Shaping a minibinder against a Rhodocyclus dehydratase

The surface our binder covers combines an exposed strand edge, the sheet beside it, a short loop and a neighbouring helix. It belongs to a putative pterin-4-alpha-carbinolamine dehydratase from Rhodocyclus. All structures and binding effects here are computed estimates that would need experimental confirmation.

Target: MHGAADRLDDATAAALLGQLKGWRIVNGRLRKEVPVADFVAAMQLANAVANIAERETHHPELAIAYARVRIDFCTHDVGGLSRNDFICAARIDRLPFLSGASS

Starting binder, 86 residues: MSEKEVKAILKAARKVAKKHLPPGEPYRIVIILRPDKPFIVYVGLGPEDENYFPISPDDLLADPNYEVEEHNIGEYKVKVIYPKRR

Structure prediction before any mutation:
């Protein structure tokens, strides 16, 4: 029996990853890199992600570079990934910036 | 974080680049927002159009080849990290 904050095994994490769009597992982090038009668009995306993170009480690391935002989730208390990481990622995929994209 | 605060962070990063990096060399800025920790602003050599730097913020802070300037921008504590000369 696993709660939403419990560490996932690799098979469960892989299955959940398959339900997402454009996320990868990199060094124990659930990561998405999103190209954006400019720095203003990057900040708009970052703020939308932050709003989701506040509602879920689960916060990513956000890196904002030239026309790109990288979103990294992990659950440090368990030393890996939990269902909360994947719940947040799925909600992020539903944002208007991302929900119409298919590549 | 507001657009005004982001612009202030970028201004501080450009000031660091102008002060500490070789003149005329391309550089890039990566802003790393972290929960419950100071934000990291990486100012690194190389063209701005390169992909992001896949460095852990803690690894950058521990790297003896980098210097750190502390800034307060709005209510945020910001650590601006840049390479040492030579």
């Amino acid at each position: 029996m696993h709660g939403a904050a419990d560490r996932l095994d690799d098979a469960t994490a892989a299955a959940l990853l398959g339900q997402l769009k454009g996320w990868r597992i990199v060094n124990g982090r659930l990561r998405k890199e999103v190209p954006v038009a400019d720095f203003v668009a990057a900040m708009q995306l970052a703020n939308a992600v932050a709003n989701i993170a506040e509602r879920e009480t689960h916060h990513p690391e956000l890196a904002i570079a030239y026309a790109r935002v990288r979103i990294d989730f992990c659950t440090h208390d368990v030393g890996g990934l939990s269902r909360n990481d994947f719940i947040c990622a799925a909600r992020i995929d539903r944002l208007p910036f991302l929900s119409g994209a298919s590549s | 974080m507001s657009e005004k605060e982001v612009k202030a962070i970028l201004k501080a990063a450009r000031k660091v680049a102008k002060k500490h990096l070789p003149p005329g060399e391309p550089y890039r800025i990566v802003i790393i927002l972290r929960p419950d920790k100071p934000f990291i602003v990486y100012v690194g050599l190389g063209p701005e159009d390169e992909n992001y730097f896949p460095i852990s913020p803690d690894d950058l802070l521990a790297d003896p080849n980098y210097e750190v300037e502390e800034h307060n921008i709005g209510e945020y504590k910001v650590k601006v990290i840049y390479p040492k000369r030579r």

The binder's first strand pairs with the target through backbone hydrogen bonds, binder Ile31 to target Ile64 and binder Leu33 to target Leu62. Its first helix rests on target Phe39 and Met43. Each design swaps binder residues in the parent sequence, the best one so far.

What is the effect of Tyr27→Pro/Ile32→Thr/Leu33→Lys on affinity? Prediction: a large decrease. No reliable complex emerges. All three swaps lie in the pairing strand, where Ile32 rests on target Glu61 and Leu33 on target Leu62 and Ile64. Polar replacements may weaken that packing, while proline could distort the strand.

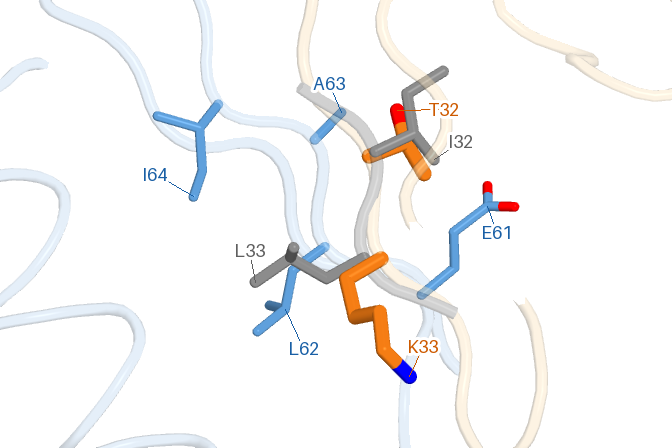
Leu33→Lys and Ile32→Thr overlaid on the parent pose, with old side chains gray, new ones orange and target Glu61 to Ile64 blue. In every panel, a dashed line is a polar contact in that particular model; some don't hold up in repeat predictions, and the text doesn't count them.

Would Ile32→Leu/Glu48→Asp improve on the parent sequence? Prediction: no, a setback. Strand residue 32 shifts from target Glu61 to Ala63, and the shorter Asp48 loses the loop's contact with target Tyr66. Binder Val6 and Ile31 also leave target Phe39, so even conservative swaps may loosen packing elsewhere.

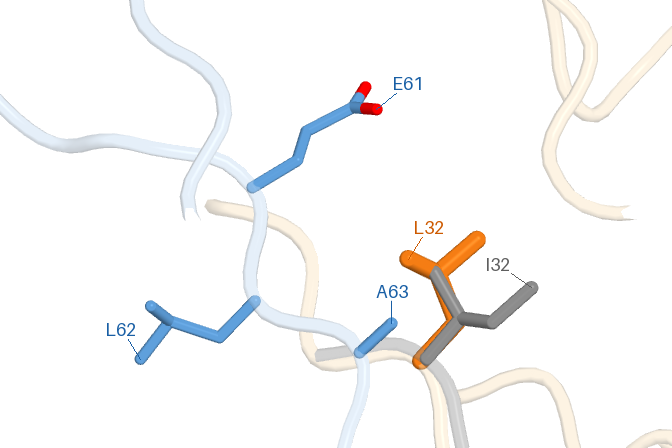
Ile32→Leu beside target Glu61, Leu62 and Ala63.

Does Glu3→Met/Glu48→Leu reduce binding? Prediction: no, binding holds. Helix residue 3 only grazes target Val40 either way. Leu48 gives up target Tyr66, while binder Val30 gains target Ala63. The Tyr66 contact looks dispensable, but with no clear gain we keep the parent sequence.

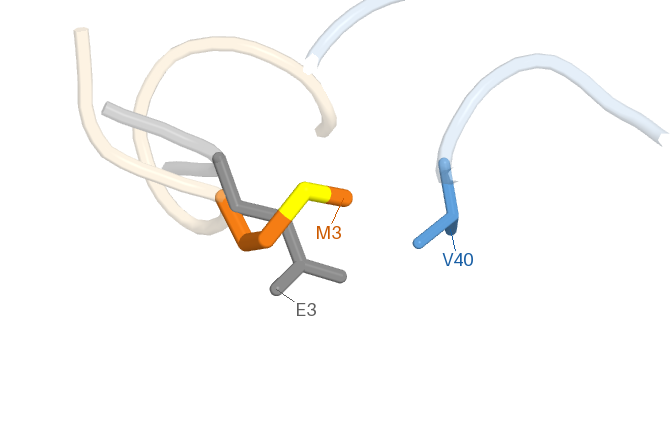
Glu3→Met near target Val40.

Consider Leu33→Phe/Arg34→Tyr/Tyr52→Arg. Does it raise, lower or preserve binding? Prediction: it lowers it sharply. The complex cannot be placed with confidence. Two aromatic rings may crowd the paired strand, and Arg52 puts a positive charge where the loop's tyrosine lay against target Arg68, also positive.

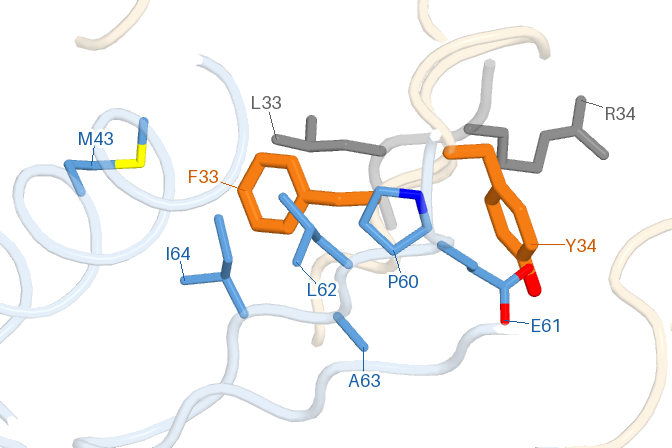
Leu33→Phe and Arg34→Tyr overlaid on the parent pose, by target Met43 and Pro60 to Ile64.

Up, down or flat: where does Leu10→Phe/Leu33→Lys/Tyr52→Asp take binding? Prediction: down. In the helix, Phe10 keeps target Phe39 and adds Tyr66. Lys33 retains the backbone bond but stops packing against target Leu62 and Ile64, and Asp52 leaves target Arg68 despite their opposite charges. The lost packing probably outweighs the gain.

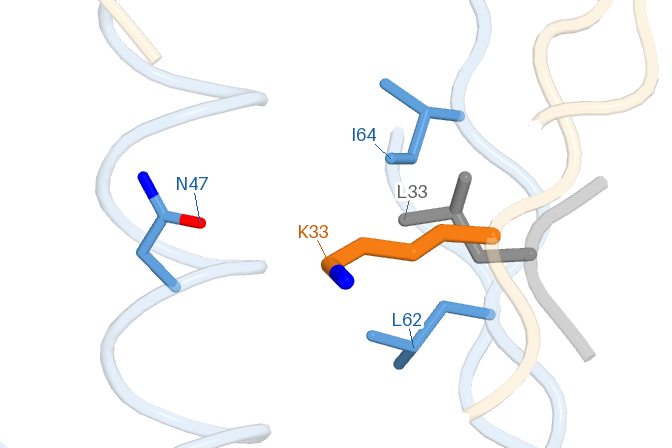
Leu33→Lys with target Asn47, Leu62 and Ile64.

How does Leu33→Ile/Phe53→Glu affect affinity? Prediction: no discernible effect. Ile33 keeps the backbone bond and still packs against target Ile64, though no longer against Leu62. Loop residue 53 loses its backbone bond to target Arg70, apparently at little cost. A similarly sized hydrophobe seems tolerated at 33, and the parent sequence stays.

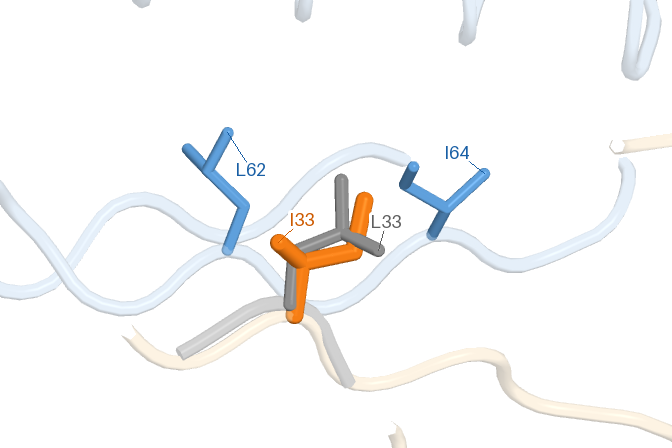
Leu33→Ile against target Leu62 and Ile64.

Would Ile29→Pro/Ile32→His/Asp49→Tyr give us a better binder? Prediction: no, a step back. His32 merely brushes target Glu61, where isoleucine packed, and binder Pro57 loses that residue too. Pro29 makes only glancing contacts and may strain the strand, while Tyr49 in the loop finds no steady partner.

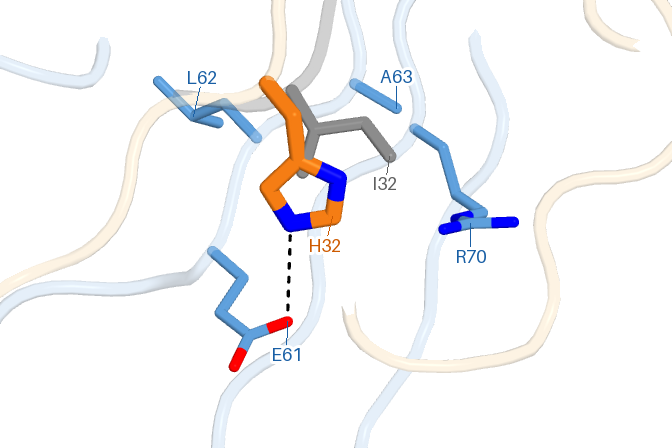
Ile32→His near target Glu61, Leu62, Ala63 and Arg70.

Does Met1→Arg/Val30→Ile/Asn51→Tyr/Pro57→Gln weaken binding? Prediction: yes, greatly. No dependable pose results. The swaps remove Met1 from target Met43 and Pro57 from target Glu61, and enlarge strand residue 30 and loop residue 51, both at the fringe of contact. We cannot tell which matters most.

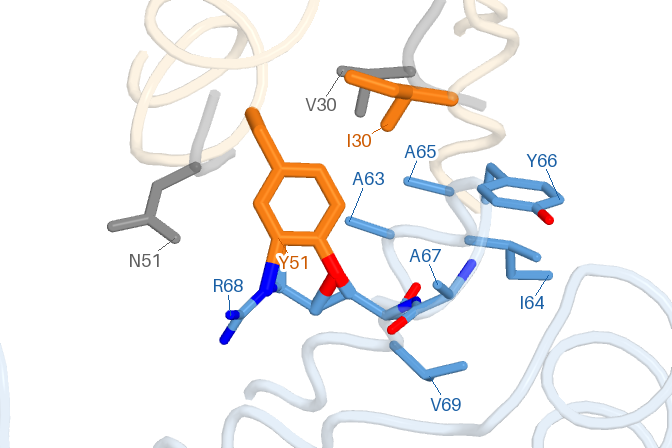
Asn51→Tyr and Val30→Ile along target Ala63 to Val69.

Take Glu48→Phe/Asp49→Tyr/Pro54→Ala. Is binding raised, lowered or preserved? Prediction: lowered. Tyr49 reaches target Ala65, but Phe48 leaves target Tyr66 and Ala54 loses a faint touch on target Arg70. These small changes explain little, though removing proline could make the loop floppier.

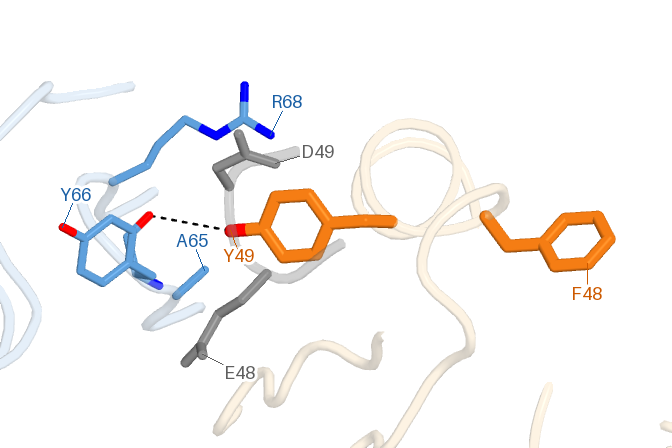
Asp49→Tyr and Glu48→Phe by target Ala65, Tyr66 and Arg68, with the old binder overlaid on the new pose.

Up, down or flat for Pro35→Tyr/Glu48→Leu/Tyr52→Trp? Prediction: up. Where Tyr52 packed only on target Arg68, tryptophan spreads across target Ala63, Ile64, Ala65, Arg68, Val69 and Arg70, and both packs against and hydrogen bonds to target Glu33. Its broad ring suits a patch of small alanines bordered by long side chains. Leu48 moves onto target Ala65 and Arg68, and Tyr35 takes over proline's contact with target His59. Trp52 is the likeliest contributor, though it is not tested alone. All three swaps enter the parent sequence.

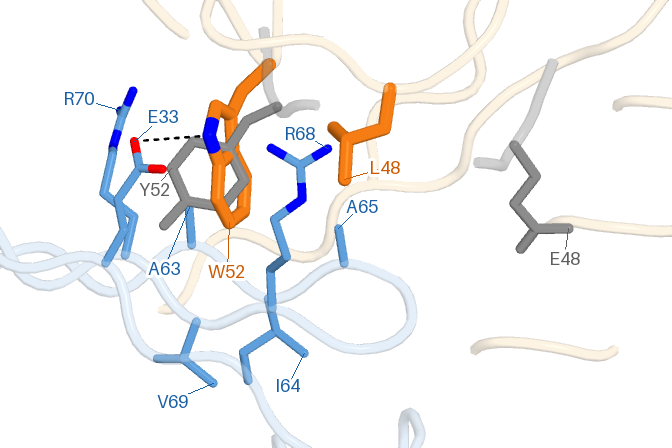
Tyr52→Trp and Glu48→Leu over target Glu33, Ala63 to Ala65 and Arg68 to Arg70.

What does Leu10→Arg/Asp49→Ser/Glu50→Lys do to affinity? Prediction: it falls steeply. Arg10 still meets target Phe39, but brings charge into a greasy contact. The loop also loses two acids near target Arg68 and gains a lysine, and binder Leu48 comes away from the target. Unfavorable charge at either site could be responsible.

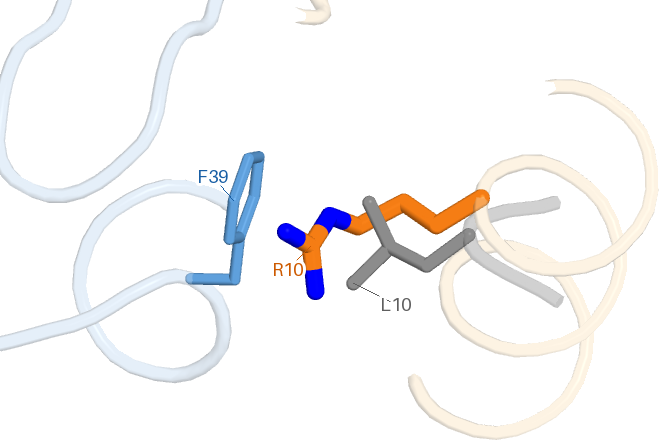
Leu10→Arg against target Phe39.

Would Glu3→Gln/Ile29→Leu/Tyr35→Phe be an improvement? Prediction: no, a major setback. Residues 3 and 29 change little at the interface, while Phe35 adds target Ala50, Pro60 and Leu62 to His59. But the binder shifts: Leu48 loses its packing, Trp52 loses its hydrogen bond, and binder Arg28 approaches the like charge of target Arg68. A snugger local fit may come at the expense of the whole.

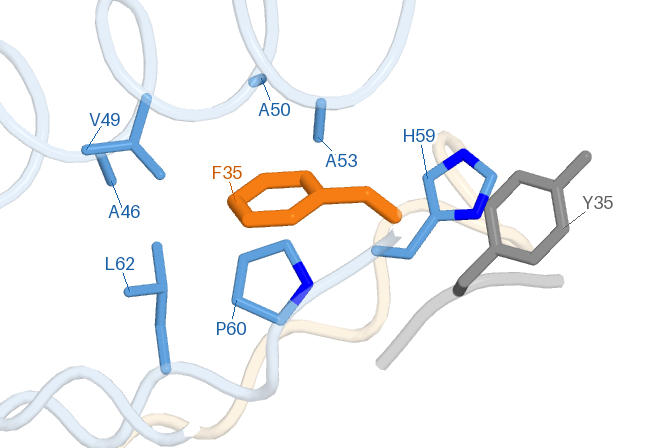
Tyr35→Phe among target Ala50, His59, Pro60 and Leu62.

Does Val30→Ile/Tyr35→Asp/Trp52→Tyr reduce binding? Prediction: yes, it does. Tyr52 holds none of tryptophan's contacts, Leu48 lets go as well, and Asp35 only skims target His59. Ile30 stays marginal. A new salt bridge from binder Arg34 to target Glu61 does not compensate, suggesting that the smaller ring is a poor substitute at 52.

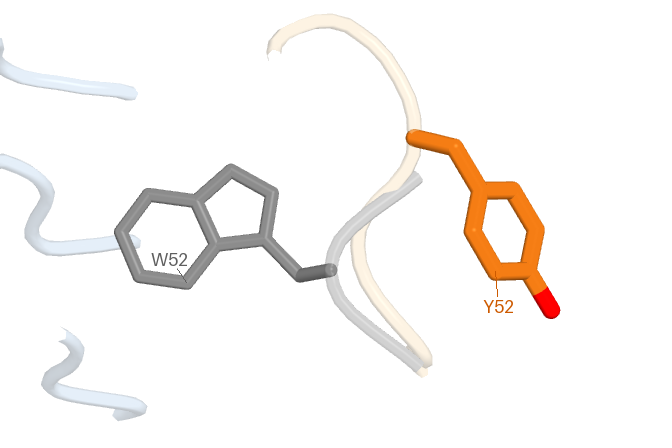
Trp52→Tyr with the old binder overlaid on the new pose and no target residue near enough to draw.

Consider Leu10→Lys/Leu48→Glu/Trp52→Gln. Does binding rise, fall or hold? Prediction: it falls a long way. Glu48 and Gln52 both lose hold of the target's sheet, and the binder moves. Lys10 remains against target Phe39, again placing charge by a nonpolar ring. Replacing hydrophobes with polar groups probably weakens both patches.

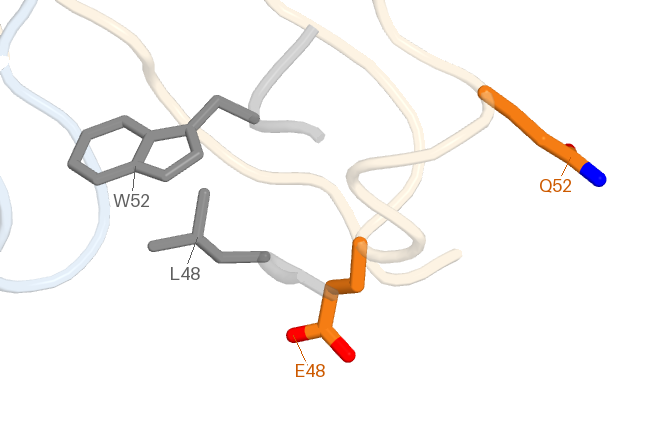
Trp52→Gln and Leu48→Glu with the old binder overlaid on the new pose and no target residue within drawing range.

Up, down or flat for Glu3→Lys/Ile32→Thr/Leu33→Pro/Trp52→Gln? Prediction: far down. The binder finds no convincing pose. Proline lacks the backbone NH that strand pairing uses, so it likely disrupts the link to target Leu62, while glutamine cannot cover tryptophan's patch. The swaps beside target Val40 and Glu61 cannot be judged separately.

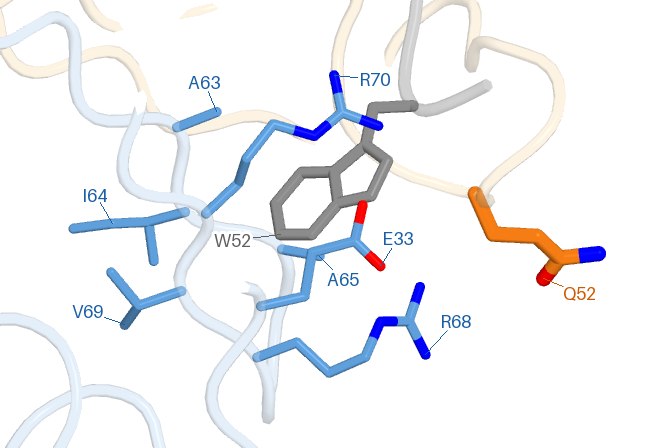
Trp52→Gln by target Glu33, Ala63 to Ala65 and Arg68 to Arg70.

What effect has Val6→Ala/Ile40→Leu on affinity? Prediction: an increase. In the helix, Val6 reached only target Met43, whereas Ala6 meets Phe39 too, perhaps because a smaller side chain lets the helix settle closer. Residue 40, in the second strand, has no steady target contact either way, so any effect is probably indirect. Binder Arg34 gains a salt bridge to target Glu61, although Leu48 leaves target Arg68. Both swaps carry forward.

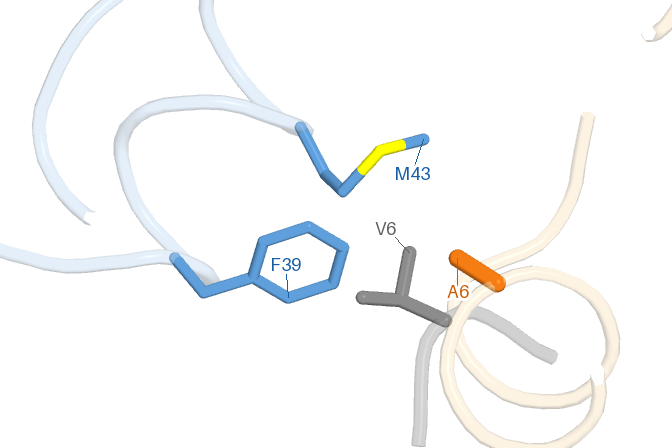
Val6→Ala against target Phe39 and Met43.

Would Ile32→Val/Phe53→Met/Ile55→Leu/Asn65→Asp improve on this parent sequence? Prediction: yes, an improvement. Val32 keeps target Glu61 but releases Ala63, retaining the branched shape that suits a strand. None of the three new loop residues holds the target. Residue 53 loses its backbone bond to target Arg70, and Trp52 loses its bond to target Glu33 while packing onto Val69. The contacts do not really explain the gain. All four swaps are kept.

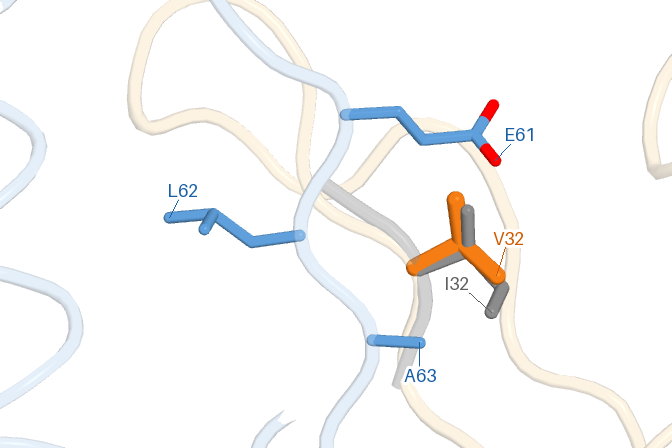
Ile32→Val beside target Glu61, Leu62 and Ala63.

Does Glu3→Asp/Val30→Met/Leu33→Tyr/Tyr35→Leu reduce binding? Prediction: yes, severely. No trustworthy complex forms. Residues 3 and 30 had only slight contacts, but Tyr33 puts a bulky ring at the backbone pairing with target Leu62, and Leu35 removes the ring on target His59. Crowding at 33 is plausible, as with phenylalanine earlier, though unproven.

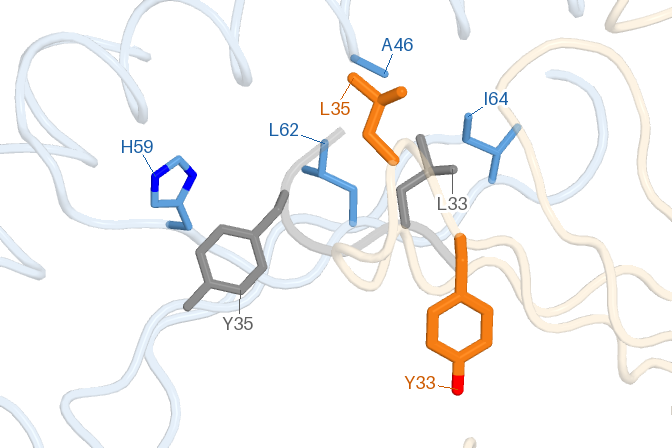
Leu33→Tyr and Tyr35→Leu overlaid on the parent pose, near target Ala46, His59, Leu62 and Ile64.

The best design carries Val6→Ala/Ile32→Val/Pro35→Tyr/Ile40→Leu/Glu48→Leu/Tyr52→Trp/Phe53→Met/Ile55→Leu/Asn65→Asp. Its modelled interface is confident, and its predicted binding is far better than that of the start.

Final sequence: MSEKEAKAILKAARKVAKKHLPPGEPYRIVIVLRYDKPFLVYVGLGPLDENWMPLSPDDLLADPDYEVEEHNIGEYKVKVIYPKRR

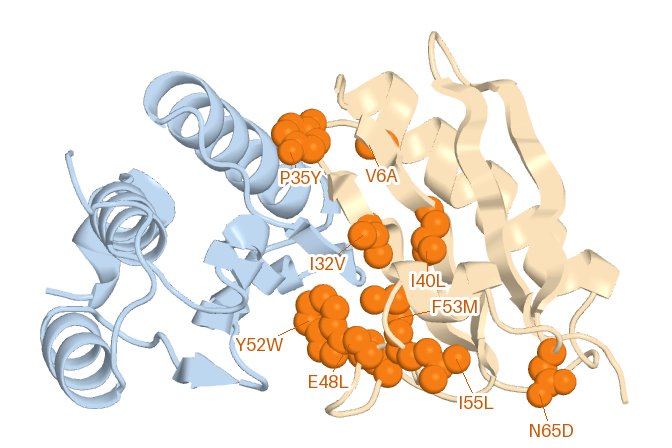
The final complex, with the target pale blue, the binder pale orange and side chains that differ from the start as orange spheres.

So what does this target want? Since swaps came in groups, each preference is an inference. The predictions favor an intact strand pairing binder Ile31 and Leu33 with target Ile64 and Leu62, with valine or isoleucine at 32, leucine or isoleucine at 33, and Arg34 facing target Glu61. Against target Phe39 and Met43 they favor a nonpolar face of Met1, a small Ala6 and Leu10. In the loops they favor Tyr35 on target His59, Leu48 on target Ala65 and, above all, the broad ring of Trp52 across the sheet, where packing seems to matter more than its hydrogen bond.

They disfavor proline in the pairing strand, aromatic rings or lysine at 33, positive charge at 10, smaller or polar residues at 52, and possibly extra positive charge near target Arg68.